# Tuning a nanobody against a STAS domain protein

The target, a STAS domain-containing protein from an unclassified Embleya: MYSCPSFTVTTVLAASSAVITVSGEIDVDAVPELEFALDRCLDQRSGVIRLDLGAVRFCDCAGLSALLRARLRAYGLGSTLLLHDVPPAVARLLTLTETDELFERRVAAA

The starting binder, a 113-residue nanobody: DVQLQASGGGSVQAGGSLRLSCVASQNIFIFDFMGWYRQVPGSQRERVALIGRRRIWYAGSVEGRFTISRDNAKNSIYLQMNNLKPEDSAVYYCRANGSGDYWGQGTQVTVSS

Predicted complex (target, then binder):
């Protein structure tokens, strides 16, 4: 039996959009995997990239920095990064660091 | 389902070299990244080297000594491990990640002092 990583990511691509679904902890160890997923979305020229944070349990300053870099990188290539299903811990971090206005967020329809 | 076959492990003296190979049952271009992880019994599996569509990542402990590469025509990735140290001894696992998350069976690397 092998143990799984504390962070997982999956990516679903559509014609002009993408959904990156992450779970677990977004910290320094998660950064390379998140950046690889973003690379694929930007290579496909996804106009809107939805980052689904519903299963994220933890995000620290390194994780936040990765999200901010992802937003900047998407913007520079003509894409919009949207945060979806943001859990309270991440939402609080965005508020405490005054970065919540940098992201467009959507409440998922039921 | 994607199947990954890792090979190339073995025993070597400290300072030696080994090359690991991982062959995927599907076109590897569909993945966001592939890579090598390693695990010592009783510890969590750790990231060693990852290769994505446009970038490569190495753990600090292996940077400069290990090189990851990809051959799309053979649906394979490789890990060239030079200047091996006893602390590199572990089971090495190949991983492919994208819309799904897939792991190979692992190959043992043993480095003697």
């Amino acid at each position: 039996m092998y143990s799984c990583p504390s962070f997982t990511v999956t990516t679903v691509l559509a014609a002009s959009s993408a959904v990156i679904t992450v779970s677990g902890e977004i910290d320094v160890d998660a950064v390379p995997e998140l950046e690889f997923a973003l690379d694929r979305c930007l290579d496909q020229r996804s106009g809107v990239i939805r980052l689904d944070l519903g299963a994220v349990r933890f995000c620290d300053c390194a994780g936040l920095s990765a999200l901010l870099r992802a937003r900047l990188r998407a913007y520079g290539l003509g894409s919009t990064l949207l945060l979806h299903d943001v859990p309270p811990a991440v939402a609080r971090l965005l508020t405490l660091t005054e970065t919540d206005e940098l992201f467009e967020r959507r409440v998922a329809a039921a | 389902d994607v199947q990954l076959q890792a090979s190339g492990g073995g025993s070597v003296q400290a300072g030696g070299s080994l090359r690991l190979s991982c062959v995927a049952s599907q076109n590897i271009f569909i993945f966001d990244f592939m890579g090598w992880y390693r695990q010592v019994p009783g510890s969590q599996r750790e990231r060693v080297a990852l290769i994505g569509r446009r970038r490569i990542w190495y753990a600090g402990s292996v940077e400069g000594r290990f090189t990851i590469s990809r051959d799309n025509a053979k649906n394979s990735i490789y890990l060239q491990m030079n200047n091996l140290k006893p602390e590199d001894s572990a089971v090495y696992y190949c991983r492919a990640n994208g819309s799904g998350d897939y792991w190979g069976q692992g190959t043992q690397v043993t480095v003697s002092s």

Residues are numbered sequentially along each chain, not by an antibody scheme. The site on the target combines a helical face, running from Asp29 to Asp43 with Arg73 nearby, and a strand that includes Val9, Thr10 and Thr11. The helical face offers Pro32 and Phe36 for packing, surrounded by acidic side chains and the basic Arg40. The nanobody meets this surface with all three CDR loops and two framework residues.

All structures and binding outcomes here are computed by a model, and none is measured. Each change is made to the nanobody and compared with the running best, which at first is the starting design.

Trial 1. Arg55Lys changes a CDR2 residue that forms salt bridges with target Glu35 and Asp39, packs on Phe36 and lies near the like charge of Arg73. The change is predicted to be neutral and is not kept. Lysine reproduces all these contacts, suggesting that either long, positive side chain can serve the acidic pair.

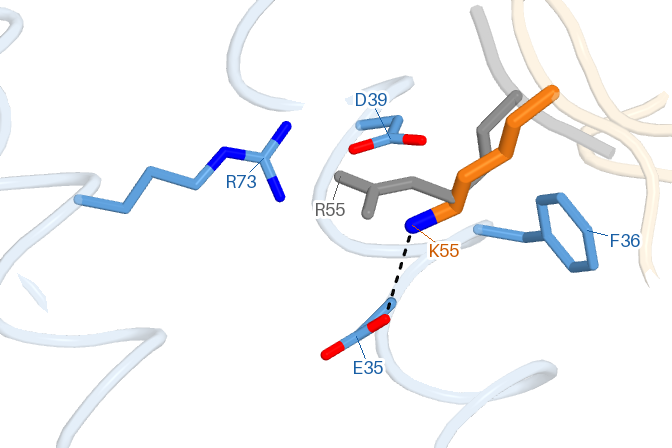
Arg55Lys beside target Glu35, Phe36, Asp39 and Arg73, with the old side chain in gray, the new one in orange and target residues in blue. Each close-up shows one of several predicted models, with close polar atoms joined by dashes; the text follows the consensus of the predictions, so the two can differ.

Trial 2. Gly98Asn adds a side chain in CDR3, where glycine makes a backbone-to-backbone hydrogen bond with target Thr11. The variant is predicted to bind worse, so glycine stays. The bond survives, though binder Trp57 loses its packing on target Phe36. Glycine can adopt backbone shapes that other residues find costly, which may matter here.

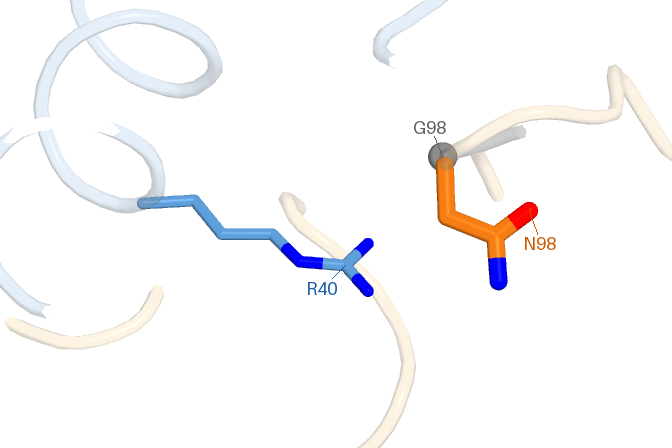
Gly98Asn, shown with target Arg40.

Trial 3. Gly98Arg puts a long, positive side chain on the same residue that pairs with target Thr11. This is predicted to be deleterious and is dropped. The backbone bond disappears, and the arginine sits near target Arg40. Binder Asp32 also loses its contacts with target Thr11 and Ala37, and binder Arg53 its salt bridge with target Asp43. Charge repulsion may add to the cost of having a side chain here.

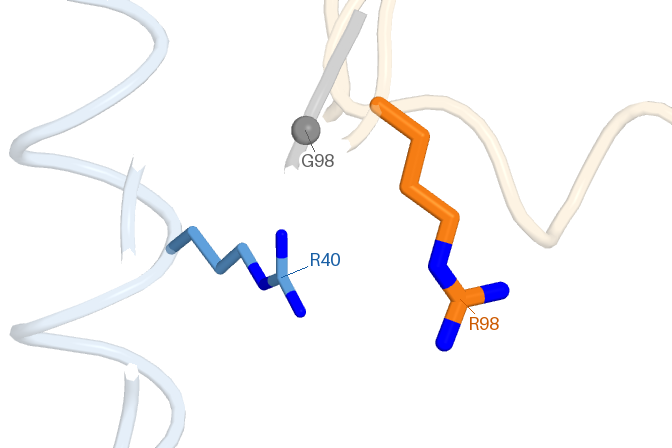
Gly98Arg, shown with target Arg40.

Trial 4. Ile51Asp brings a negative charge to a CDR2 position that only grazes target Phe36. The prediction is essentially unchanged, and the running best stands. Aspartate is just as peripheral as isoleucine. Binder Trp57 again loses its packing on Phe36, so that loss alone probably does not explain trial 2.

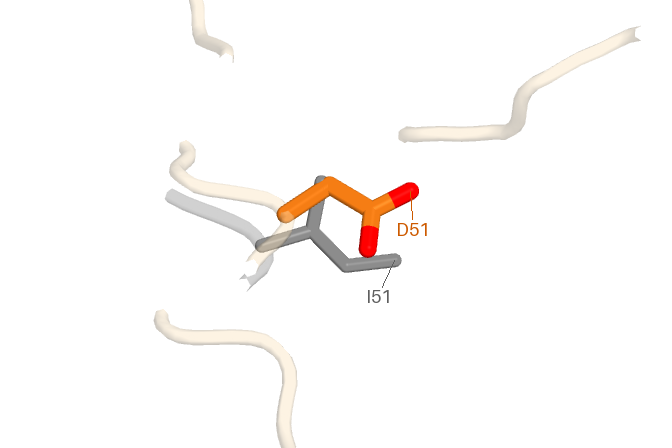
Ile51Asp, with no target residue near enough to be drawn.

Trial 5. Ser99Val replaces a small polar CDR3 residue in marginal contact with target Thr10 and Thr11. It comes out behind in the prediction and is set aside. Valine touches the same two residues just as lightly, so the contacts do not explain the loss.

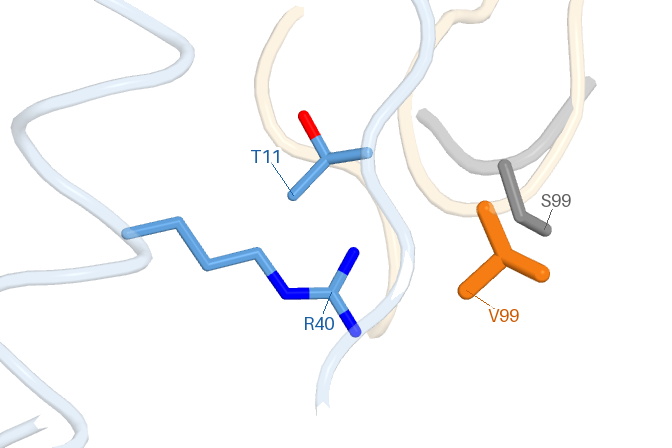
Ser99Val, shown with target Thr11 and Arg40.

Trial 6. Phe33Ile removes a CDR1 aromatic ring that packs against target Glu33 and Phe36. The change is predicted to be severely damaging, and phenylalanine is retained. The model can no longer place the nanobody on the target with confidence. The ring probably anchors the interface with a broad, flat surface that branched isoleucine cannot supply.

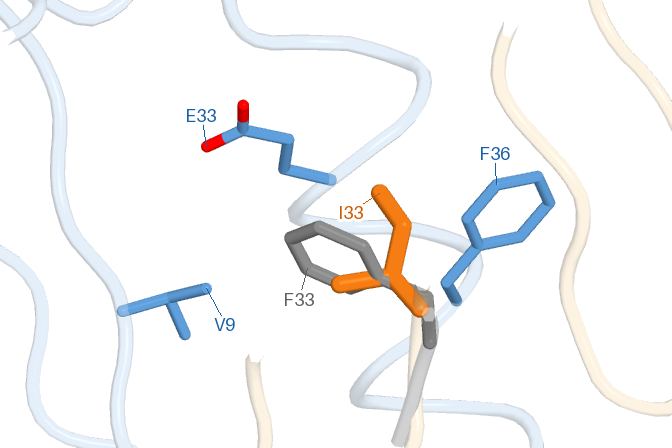
Phe33Ile, shown with target Val9, Glu33 and Phe36.

Trial 7. Arg54Ser shortens a CDR2 residue that packs on target Asp43 and forms a salt bridge with it. The change is predicted to be beneficial and joins the running best. Serine makes no consistent target contact in this model, so no new interaction accounts for the gain. One possibility is that an exposed salt bridge does not repay the cost of immobilizing an arginine, especially within a run of three.

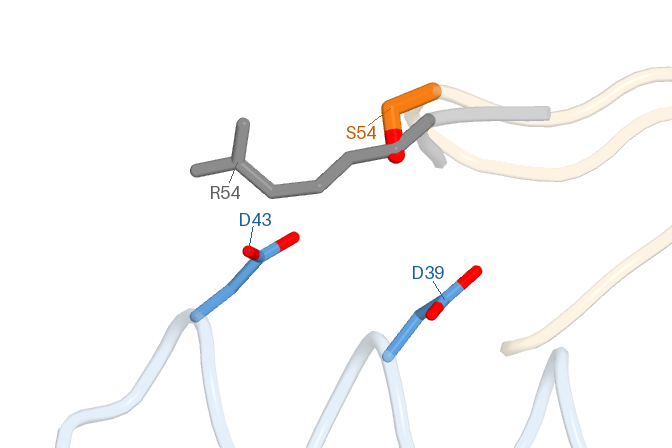
Arg54Ser, shown with target Asp39 and Asp43.

Trial 8. Arg53Glu reverses the charge of the neighboring CDR2 residue, which packs against the similarly charged target Arg40. This variant is predicted to bind better and becomes the running best, now carrying Arg53Glu/Arg54Ser. Glutamate finds no stable partner on the target. The likely benefit is therefore relief of repulsion between two arginines.

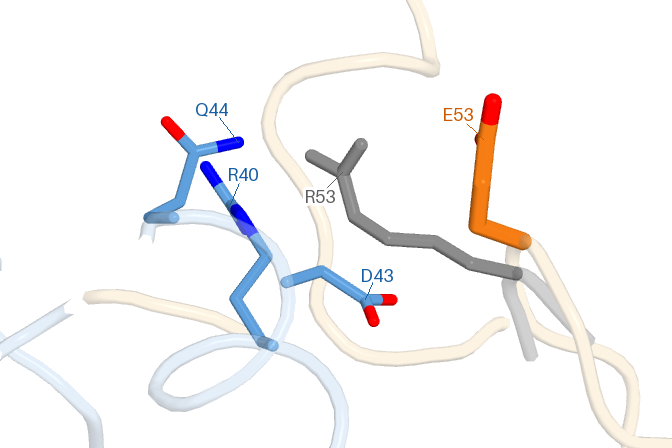
Arg53Glu, shown with target Arg40, Asp43 and Gln44.

Trial 9. Asp32Tyr alters a CDR1 residue that hydrogen-bonds to target Thr11, packs on Ala37 and Arg40, and forms a salt bridge with Arg40. It comes out far behind in the prediction and is discarded. Tyrosine packs on target Thr11, Leu13 and Arg40, but makes neither polar interaction. A compact carboxylate seems to link the target's strand and helix in a way that bulk cannot replace.

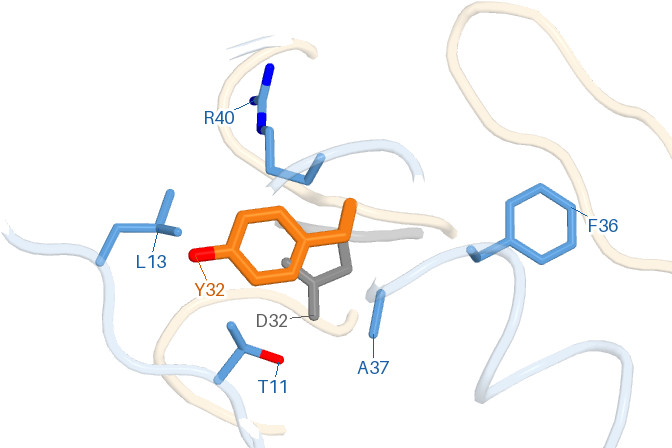
Asp32Tyr, shown with target Thr11, Leu13, Phe36, Ala37 and Arg40.

Trial 10. Gly98Ala adds just a methyl group to the residue whose backbone bonds to target Thr11. The change is predicted to be deleterious, and glycine remains. The hydrogen bond is intact. With alanine, asparagine and arginine all disfavored, the shared cause is probably tight space or a backbone shape suited to glycine.

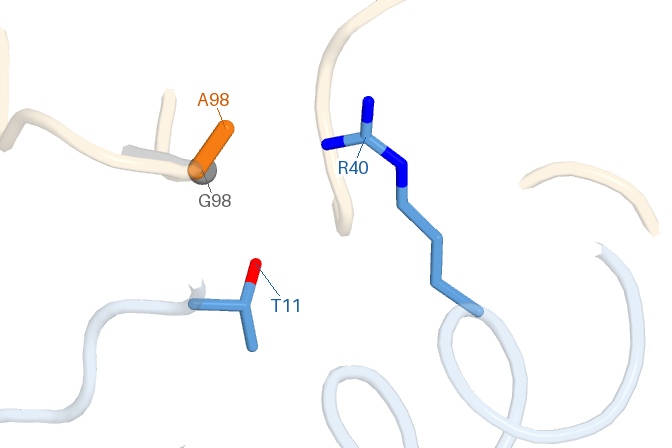
Gly98Ala, shown with target Thr11 and Arg40.

Trial 11. Phe29Tyr adds a hydroxyl to a CDR1 ring that only brushes target Arg40. It is predicted to be tolerated, without an advantage, and is not adopted. Tyrosine keeps the same faint contact, and its hydroxyl apparently finds no partner on the target.

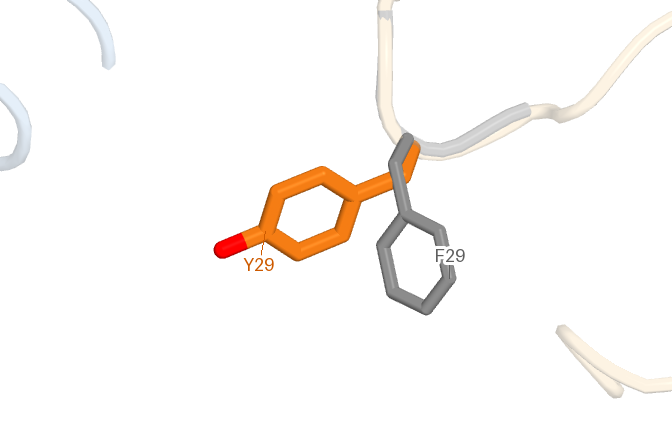
Phe29Tyr, with no target residue close enough to appear.

Trial 12. Phe29Ile exchanges that same ring, at the fringe of target Arg40, for a branched aliphatic group. The predicted effect is neutral, leaving the running best as it is. Isoleucine also makes only glancing contact. Compare trial 6: the same substitution has very different predicted costs, probably because only Phe33 packs closely against the target.

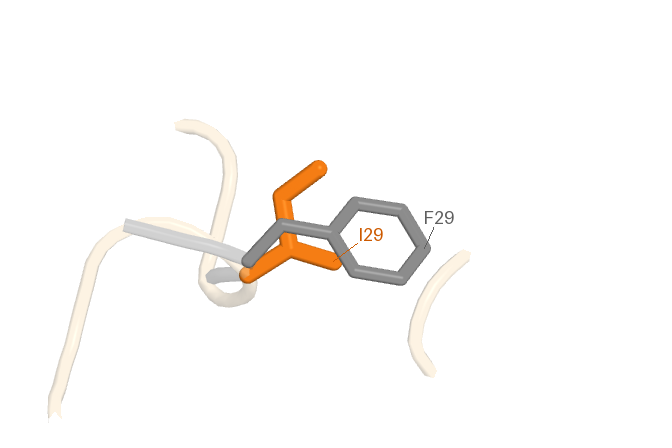
Phe29Ile, with no target residue within drawing range.

Trial 13. Leu50Phe enlarges a CDR2 residue that packs on target Phe36. The variant is predicted to bind worse, so leucine is kept. The new ring reaches target Pro32 and Glu33 as well as Phe36. Touching more residues need not mean a better fit, and the ring may crowd a space that leucine already fills.

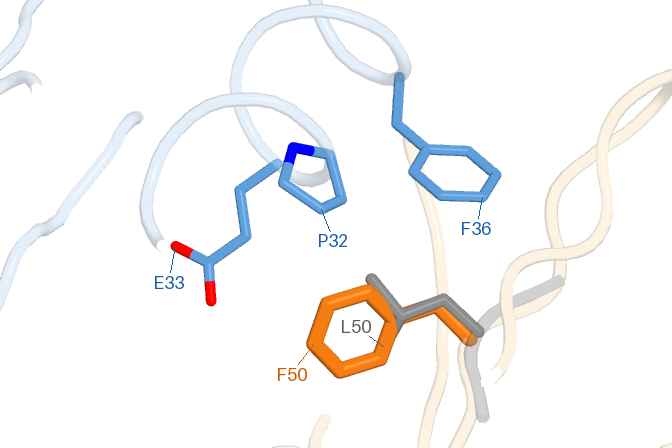
Leu50Phe, shown with target Pro32, Glu33 and Phe36.

Trial 14. Ser54Thr adds a methyl group to the serine from trial 7, which in the running best lightly touches target Asp39 and Asp43. The change is predicted to be neutral, and serine stays. Threonine just reaches Asp43, while the backbone of binder Phe29 gains a hydrogen bond to target Arg40. Either small hydroxyl side chain appears to suit this edge of the site.

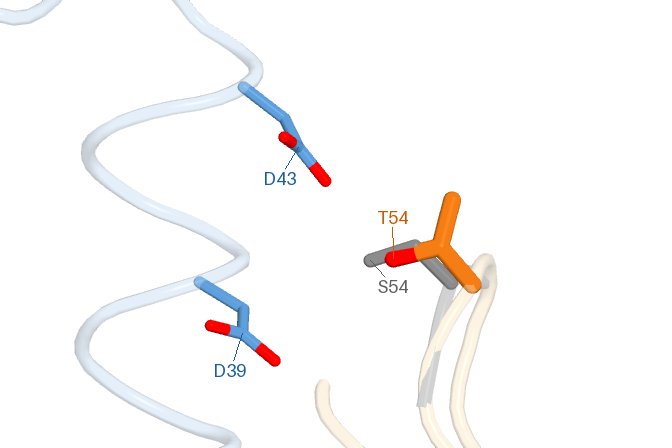
Ser54Thr, shown with target Asp39 and Asp43.

Trial 15. Asn97Lys places a positive charge on a CDR3 residue that hydrogen-bonds to the backbone of target Val9. It is predicted to be advantageous and is carried forward. Lysine keeps that bond while other contacts shift. Binder Asp32 trades packing on target Arg40 for Phe36, binder Arg55 gains packing on target Asp39, and binder Tyr37 and Arg47 lose their polar contacts with target Glu33. The added charge may suit this acidic surface, but lysine forms no salt bridge, so the cause is uncertain.

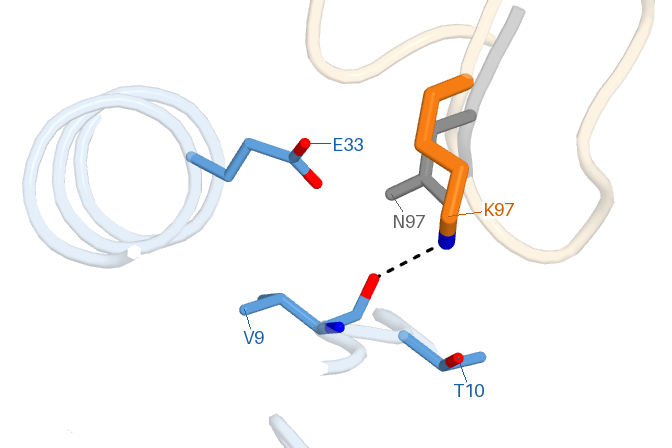
Asn97Lys, shown with target Val9, Thr10 and Glu33.

Trial 16. Ile51Thr puts a smaller, polar residue at the CDR2 position that skims target Phe36. Predicted binding is about the same, and isoleucine is retained. Threonine is equally marginal. Together with trial 4, this suggests that the side chain contributes little to the interface.

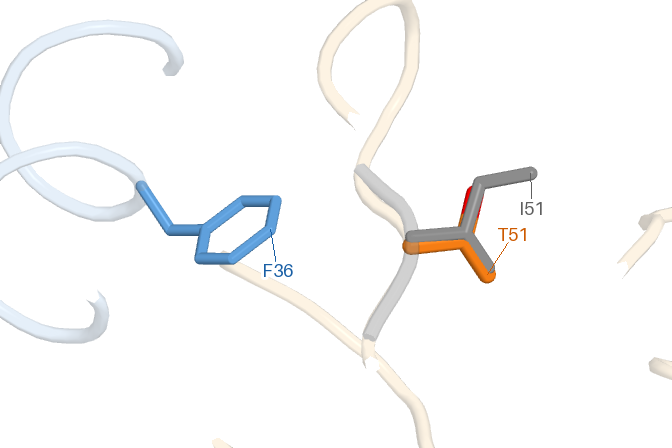
Ile51Thr, shown with target Phe36.

The best design overall carries Arg53Glu/Arg54Ser/Asn97Lys and is predicted to bind far better than the start. Its interface is modelled with confidence and includes a hydrogen bond from binder Ser54 to target Asp43.

Its sequence: DVQLQASGGGSVQAGGSLRLSCVASQNIFIFDFMGWYRQVPGSQRERVALIGESRIWYAGSVEGRFTISRDNAKNSIYLQMNNLKPEDSAVYYCRAKGSGDYWGQGTQVTVSS

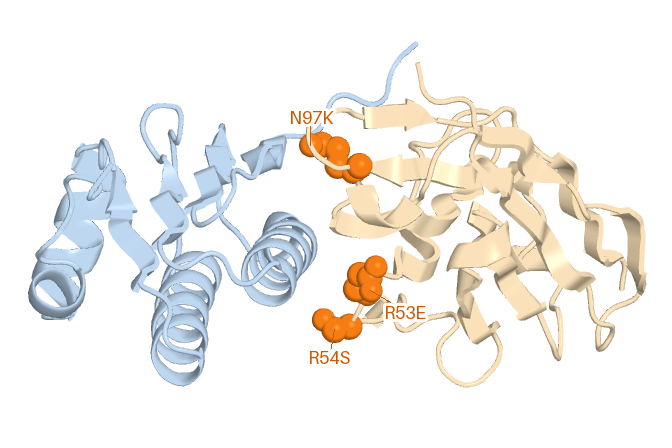
The whole final complex, with the target in pale blue, the binder in pale orange and the side chains that differ from the start as orange spheres.

Against this target, the predictions favor a binder built around two CDR1 residues: an aromatic Phe33 against target Glu33 and Phe36, and a small, acidic Asp32 linking target Thr11 and Arg40. Target Phe36 is further covered by binder Leu50, preferred over phenylalanine, and by Trp57. A long, positive residue at binder position 55 suits target Glu35 and Asp39. Binder Arg95 pairs with target Glu33, although, like Trp57, it is never varied. Along the target's strand, the predictions favor lysine at binder position 97, glycine at 98 and serine over valine at 99. Near target Arg40 and Asp43, they favor glutamate at binder position 53 and a small hydroxyl residue at 54, while positions 29 and 51 accept the substitutions tried. They argue against placing arginine beside target Arg40, adding bulk at binder positions 32, 50 or 98, and giving up the ring at 33.